# Substitutions in a nanobody against an MbtH protein

We start with a 113-residue nanobody that has no reliable placement on its target, an MbtH protein from Streptomycetaceae. All the structures and binding outcomes here are computed, and none has been checked by experiment.

The target sequence: MSNEIRYVVAVNDEEQHALWPDGAPLPAGWRAEGFAGTEAECTAHVDRVWPDIRPLSLRRRLAGHPDAREDAR

The starting nanobody: QVQLQESGGGLVQAGGSLRLSCAASGNTFSLYAMGWYRQAPGKEREFVAAILRSGKADYADSVKGRFTISRDNAKNTVYLQMNSLKPEDTAVYYCASYLGDYWGQGTQVTVSS

Structure prediction before any mutation:
């Protein structure tokens, strides 16, 4: 069985997810999410745990938006 | 590292359509999550759409139902099909890779009323 390159799943403060080569320093603003594996394994994991791939800041604004809640402003 | 080149912008009348393309090169992991952002004059850059290598996509509410993001992983190319265009869609559209803050130079879309 051929060995594939291993990755870690990385996440930022916008809850955006990415794959990063295992053993390399993460870019600024990104942290290890906790999952590691082959490219295929990490892809399947990210598809499972990141259902809404819009940036977190956008998701938070929409959740608080007046017409979403019918709040007066 | 990652290189992104947008194309397909132009002038179009309201109600019309355009298709943007983003040719990308880089490591497979750097191109895992790709997206489109736009910036109108005097406004901050805003999210339009994103797509994962698996094909999973999400959109800003303002474009959902009108815009479709897609990708061809064999060509490392991401597309944005824009239908039912409105004057408020006027902006420079940027292709982006989420990891490492890679951005293209942008392509102008102008929608006339």
């Amino acid at each position: 069985m051929s060995n594939e390159i291993r990755y870690v799943v990385a996440v930022n403060d916008e809850e955006q997810h990415a794959l990063w080569p295992d053993g390399a320093p993460l870019p600024a603003g990104w942290r290890a999410e906790g999952f590691a594996g082959t490219e295929a394994e990490c892809t399947a994991h990210v598809d499972r745990v990141w259902p809404d791939i819009r940036p977190l800041s956008l998701r938070r604004r929409l959740a608080g938006h007046p017409d979403a809640r019918e709040d007066a402003r | 590292q990652v290189q992104l080149q947008e194309s397909g912008g132009g002038l179009v009348q309201a109600g019309g359509s355009l298709r943007l393309s983003c040719a990308a090169s880089g490591n497979t992991f750097s191109l895992y999550a790709m997206g489109w952002y736009r910036q109108a004059p005097g406004k901050e850059r805003e999210f339009v759409a994103a797509i994962l290598r698996s094909g999973k996509a999400d959109y800003a509410d303002s474009v959902k139902g009108r815009f479709t993001i897609s990708r061809d992983n064999a060509k490392n190319t991401v597309y944005l099909q824009m239908n039912s265009l409105k004057p408020e869609d006027t902006a420079v559209y940027y292709c982006a890779s989420y990891l490492g803050d890679y951005w293209g130079q942008g392509t102008q879309v102008t929608v006339s009323s």

Residues are numbered sequentially along each chain, without an antibody scheme. Each round makes substitutions in the best nanobody so far, which we call the incumbent.

1. We begin with Tyr32→Glu/Ala33→Val in CDR1 and Tyr98→Gly in CDR3. Without a settled pose, the old residues have no partners we can name. The variant ranks lower and is also poorly placed, so contacts cannot tell us why.

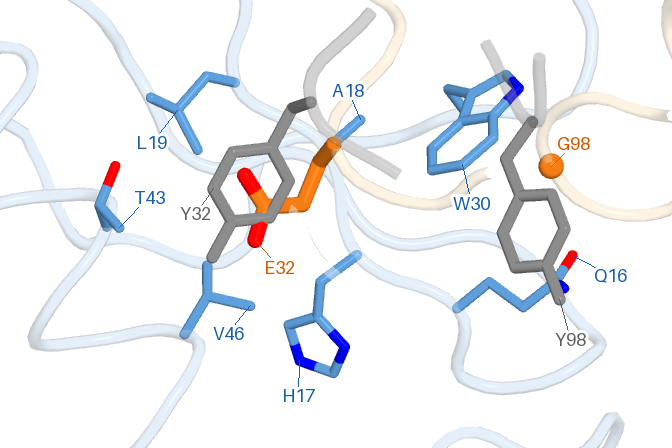
Tyr32→Glu/Tyr98→Gly near target Gln16, Leu19 and Trp30, with old side chains gray, new ones orange and target residues blue. Dashes in these pictures mark polar contacts in a single prediction; some don't hold up in repeat predictions, and the text doesn't count them.

2. Next comes Ser54→Glu/Asp58→Leu/Leu99→Phe, at two CDR2 positions and one in CDR3, all with uncertain contacts. This is predicted to weaken binding, and no dependable pose emerges to explain it.

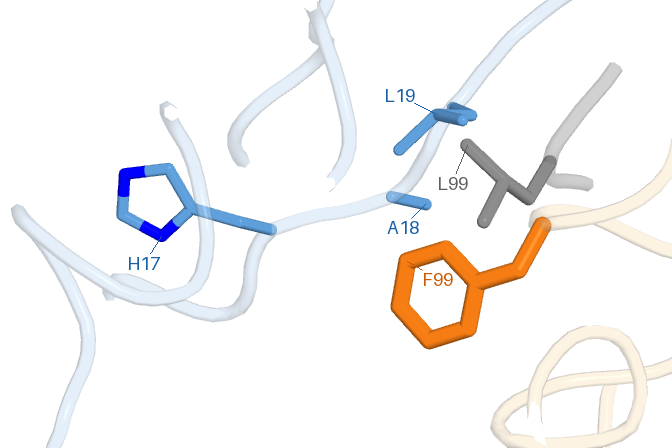
Leu99→Phe beside target His17, Ala18 and Leu19, with the old binder laid onto the new pose.

3. Leu31→Ile/Leu52→Ala reshapes a CDR1 leucine and shortens one in CDR2. The ranking hardly moves and the placement stays unresolved, so we keep the starting design.

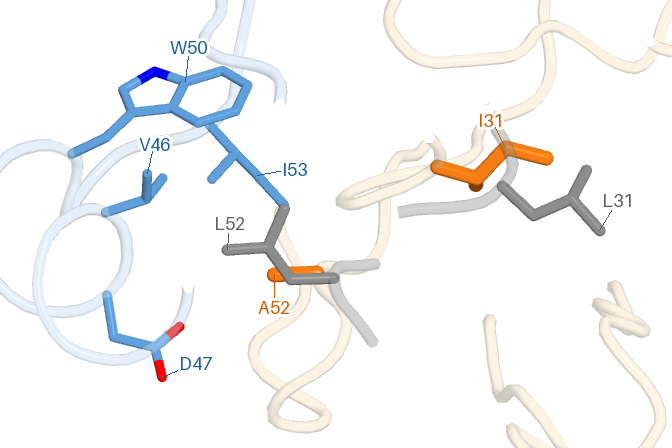
Leu31→Ile/Leu52→Ala with target Val46, Asp47, Trp50 and Ile53.

4. Tyr32→Ile/Ala33→Phe in effect moves an aromatic ring one step along CDR1. Predicted binding is about the same, again with no trustworthy pose, and neither substitution is kept.

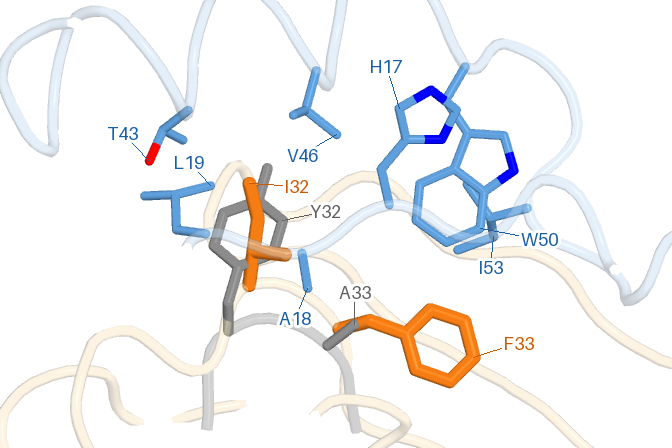
Tyr32→Ile/Ala33→Phe near target Leu19, Val46, Trp50 and Ile53.

5. Thr28→Asn/Arg53→Lys keeps a polar residue in CDR1 and a positive charge in CDR2. It ranks level with the start, which remains the incumbent. We do get a pose to read: Lys53 lies against target Leu19 and Thr43 and forms a salt bridge with target Glu39, while Asn28 finds no lasting partner. A plausible charge pair evidently need not raise the ranking.

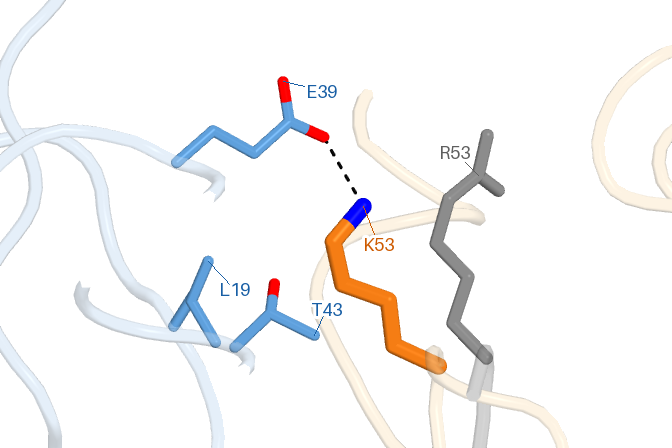
Arg53→Lys with target Leu19, Glu39 and Thr43.

6. Tyr32→Phe/Asp58→Gly removes a hydroxyl from CDR1 and a side chain from CDR2, neither with an established partner. The design ranks lower, and its placement is too uncertain to suggest a cause.

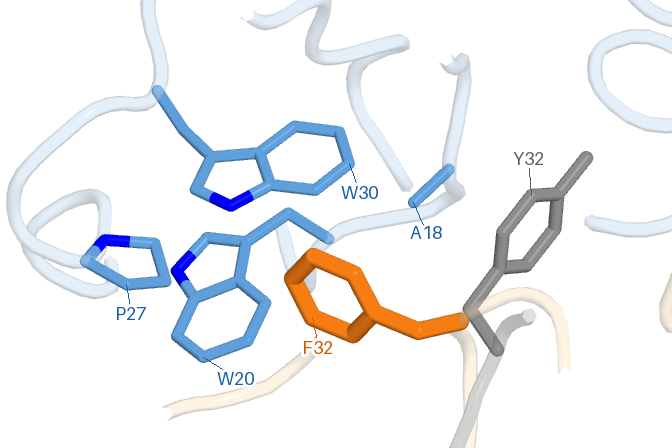
Tyr32→Phe near target Ala18, Trp20, Pro27 and Trp30, with the old binder laid onto the new pose.

7. Thr28→Ile/Phe29→Tyr changes neighbouring CDR1 residues whose contacts are likewise unknown. The pair is predicted to strengthen binding and gives us a new incumbent. In a now well-defined pose, Tyr29 rests on target Trp20 and Pro21, while Ile28 makes no consistent contact. The ring may help seat the loop, but we cannot divide the credit between the substitutions.

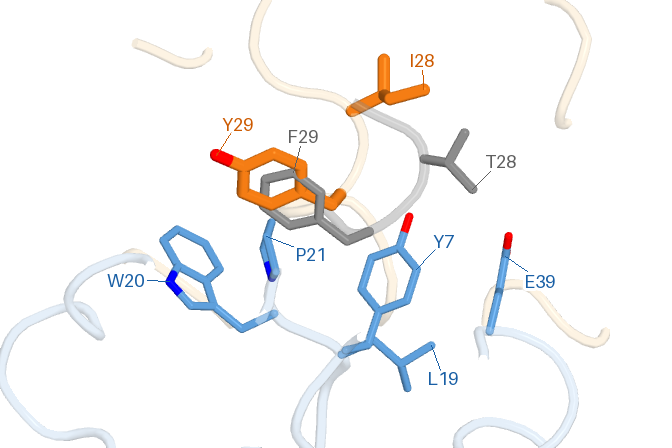
Thr28→Ile/Phe29→Tyr with target Tyr7, Trp20, Pro21 and Glu39.

8. Now consider Ala50→Tyr/Asp58→Leu/Leu99→Val. Ala50, in CDR2, touches target Ile53. Asp58 lies against target Ile53 and Arg54 and hydrogen-bonds to that isoleucine's backbone, despite the like charge of target Asp52 nearby. Leu99 meets target Ala18, Trp20, Pro27 and Trp30. The variant ranks lower and loses its clear pose. Tyrosine may crowd a space suited to alanine, and leucine's side chain cannot hydrogen-bond.

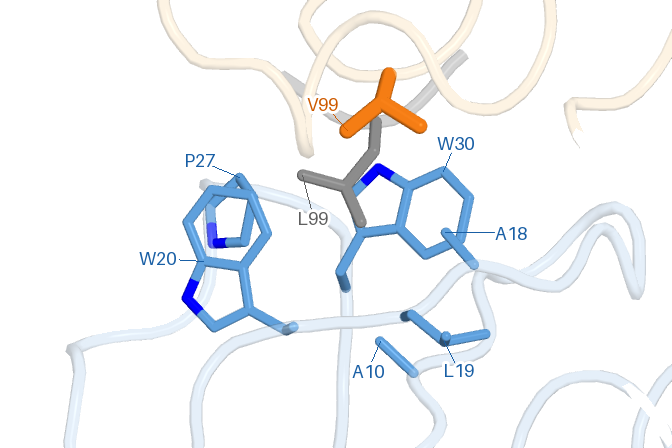
Leu99→Val among target Ala18, Trp20, Pro27 and Trp30.

9. Tyr29→Trp/Lys56→Glu/Tyr59→Phe enlarges the ring on target Trp20 and Pro21 and alters CDR2. There, Lys56 hydrogen-bonds to the backbone of target Trp50 and Pro51, and Tyr59 grazes target Arg54. Predicted binding weakens, and the placement becomes unreliable. The charge reversal is a reasonable suspect, since glutamate cannot replace lysine as a donor to backbone carbonyls.

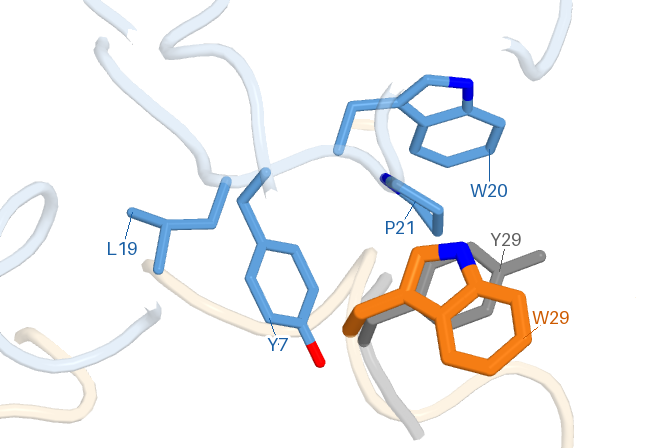
Tyr29→Trp beside target Tyr7, Leu19, Trp20 and Pro21.

10. Ala50→Trp/Leu99→Val revisits the alanine against target Ile53 and the leucine on the patch around target Trp20 and Trp30. It ranks below the incumbent, without a settled pose. Bulk at position 50 may be the trouble, although both large residues tried there arrive together with Val99.

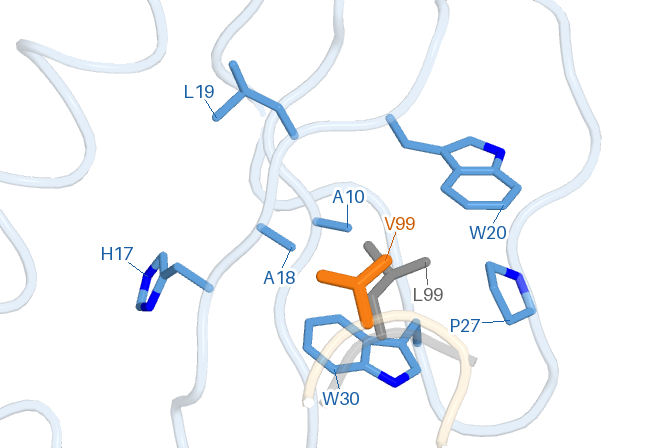
Leu99→Val near target Ala18, Trp20 and Trp30, with the variant laid onto the earlier design's pose.

11. Asp58→Ser/Tyr98→Lys replaces the aspartate bonded to target Ile53 and a ring that contacts target Gln16, Trp30 and Trp50. This is predicted to weaken binding. The new contacts are uncertain, but a charge may be costly beside those tryptophans, and serine may miss the backbone bond.

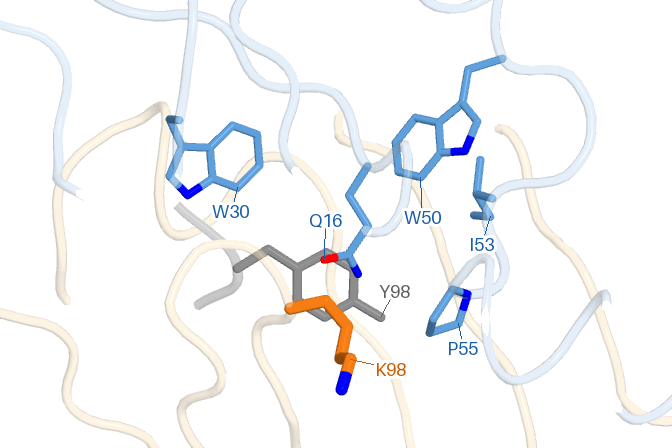
Tyr98→Lys with target Gln16, Trp30, Trp50 and Pro55.

12. Tyr29→Phe/Asp58→Ser/Tyr98→Leu changes those same two residues, plus the tyrosine on target Trp20 and Pro21. The ranking is essentially unchanged, and the incumbent stays. Phe29 reaches target Ala18, Trp20, Pro27 and Trp30, Leu98 makes a backbone hydrogen bond with target Gln16, and binder Ser54 bonds to target Asp47. However, Ser58 lacks the bond to target Ile53, binder Lys56 loses its bond to target Pro51, and binder Asp61 loses a salt bridge to target Arg54. Gains and losses may cancel.

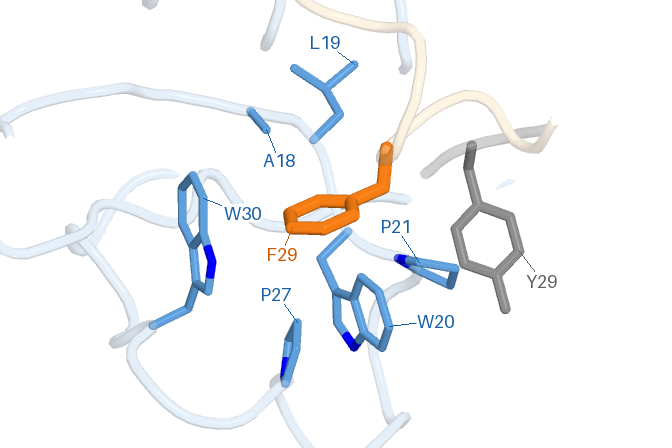
Tyr29→Phe among target Ala18, Trp20, Pro27 and Trp30.

13. We turn to Tyr32→Phe/Tyr98→Met. Tyr32 sits on target Ala18, Leu19 and Val46, and Tyr98 on target Gln16, Trp30 and Trp50. The variant ranks higher and becomes the incumbent. Phe32 keeps its predecessor's partners and adds target His17, while Met98 touches target Pro55 and makes a backbone hydrogen bond with target Gln16. Elsewhere, binder Ile28 reaches target Glu39, binder Ser54 bonds to target Asp47, and binder Leu99 trades target Trp20 for Gln16. A plain ring probably suits the largely nonpolar site at position 32. Yet Phe32 also appears in the lower-ranked round 6, so any benefit seems to depend on context.

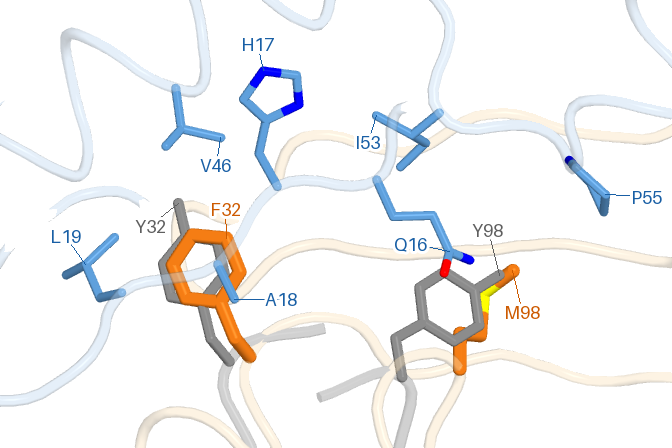
Tyr32→Phe/Tyr98→Met with target Gln16, His17, Leu19, Val46 and Pro55.

14. Next is Ile28→Val/Phe32→Trp/Leu99→Gly. Ile28 contacts target Tyr7 and Glu39, Phe32 occupies the site just described, and Leu99 meets target Gln16, Ala18 and Trp30. Binding is predicted to weaken. Although binder Tyr29 gains target Tyr7, Val28 has no stable partner, Trp32 keeps only target Ala18 and Leu19, and Gly99 merely skims the surface. The smaller residues probably leave gaps, while tryptophan may be too large to settle in.

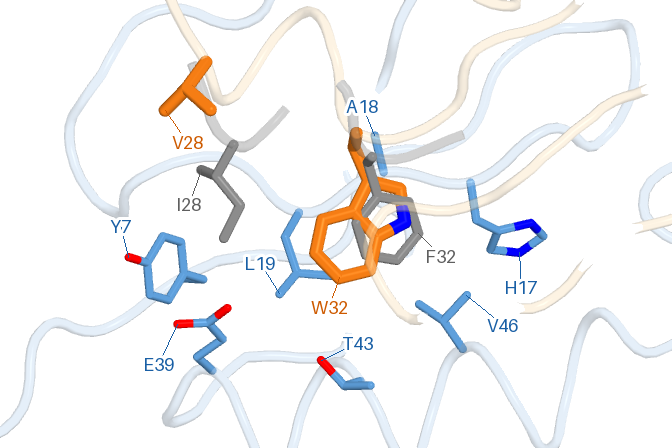
Ile28→Val/Phe32→Trp near target Tyr7, Ala18, Leu19, Glu39 and Val46.

15. Asp58→Asn/Leu99→Ser neutralizes the aspartate beside target Asp52, Ile53 and Arg54 and replaces the leucine on target Gln16, Ala18 and Trp30. The design ranks far lower and has no dependable pose. Any relief of repulsion from target Asp52 is apparently outweighed, perhaps because aspartate better suits the backbone bond and the nearby arginine, or because the leucine's packing goes unreplaced.

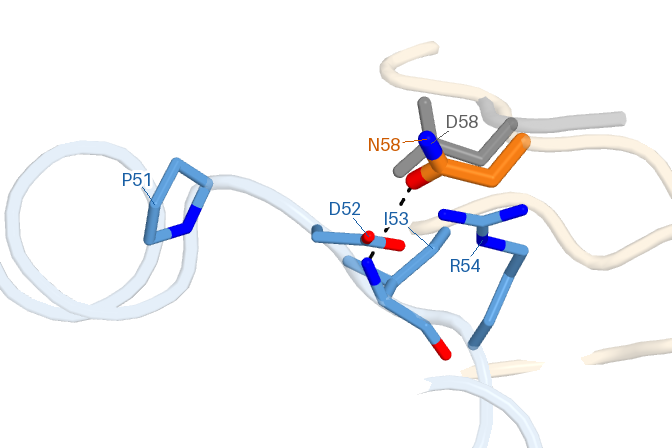
Asp58→Asn beside target Pro51, Asp52, Ile53 and Arg54.

16. Ile28→Trp/Ile51→Trp/Tyr59→Glu changes the residue on target Tyr7 and Glu39, along with CDR2 residues that only brush target Ile53 and Arg54, respectively. Predicted binding falls sharply. We have no reliable contacts to explain it, though the tryptophans could crowd the interface or disturb the nanobody's own loops.

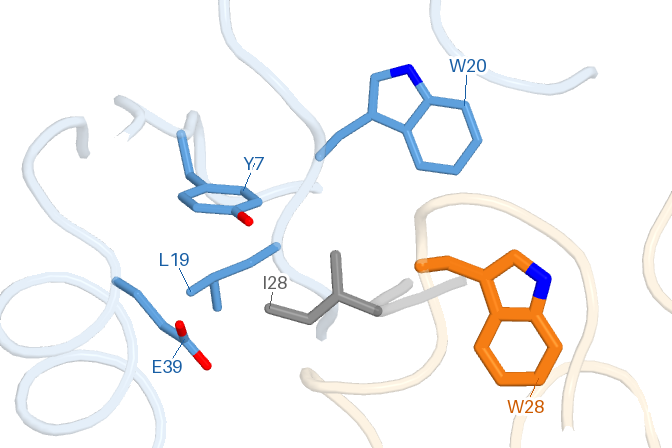
Ile28→Trp with target Tyr7, Leu19, Trp20 and Glu39.

17. Now take Tyr29→Phe/Ala33→Leu/Leu99→Ser. In the incumbent, Tyr29 lies on target Trp20 and Pro27, Ala33 scarcely reaches target Trp50, and Leu99 meets target Gln16, Ala18 and Trp30. The variant ranks far higher and takes over. Phe29 spreads across target Ala18, Trp20, Pro27 and Trp30, Leu33 fits against target Gln16, Trp50 and Ile53, and Ser99 retains only target Trp30. CDR1 seems to cover what Leu99 gives up while filling additional space, which could explain why Ser99 fares so differently here than in round 15. None of the three is tested alone, so the credit belongs to the combination.

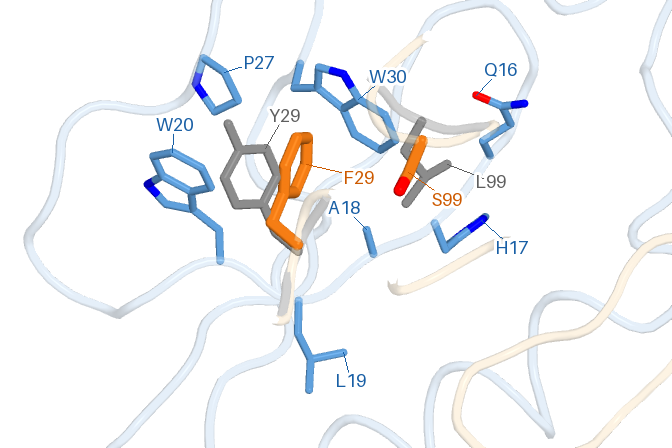
Tyr29→Phe/Leu99→Ser with target Gln16, Ala18, Trp20, Pro27 and Trp30.

The round 17 design is the best overall, ranking far above the start with a confidently predicted interface. It carries Thr28→Ile/Tyr32→Phe/Ala33→Leu/Tyr98→Met/Leu99→Ser, and position 29 is back to its original phenylalanine.

Its sequence: QVQLQESGGGLVQAGGSLRLSCAASGNIFSLFLMGWYRQAPGKEREFVAAILRSGKADYADSVKGRFTISRDNAKNTVYLQMNSLKPEDTAVYYCASMSGDYWGQGTQVTVSS

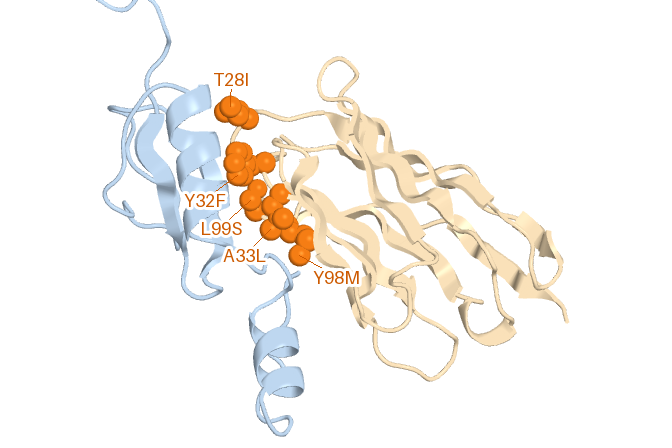
The whole final complex, with the target pale blue, the binder pale orange and side chains that differ from the start as orange spheres.

So what does this target want? The predictions favor a nonpolar CDR1: Ile28 against target Tyr7 and Glu39, Phe29 on the patch around target Trp20 and Trp30, Phe32 by target Leu19 and Val46, and Leu33 against target Trp50 and Ile53. In CDR3 they favor an uncharged residue such as Met98 by target Pro55, and accept a small Ser99 when CDR1 covers the neighbouring surface.

The favored design keeps its original CDR2. Arg53 pairs with target Glu39, Ser54 bonds to target Asp47, Lys56 and Asp58 bond to the target's backbone, and Ala50 and Leu52 rest on target Ile53. The framework adds Phe47 against target Arg54, Pro55 and Leu58, and Trp103 against target Arg73.

The warnings are less certain, because every substitution comes in company. The predictions disfavor combinations that put tryptophan at binder positions 28, 29, 32 or 51, a large ring at 50, a negative charge at 56 or lysine at 98, and no variant that replaces binder Asp58 ranks higher than its incumbent.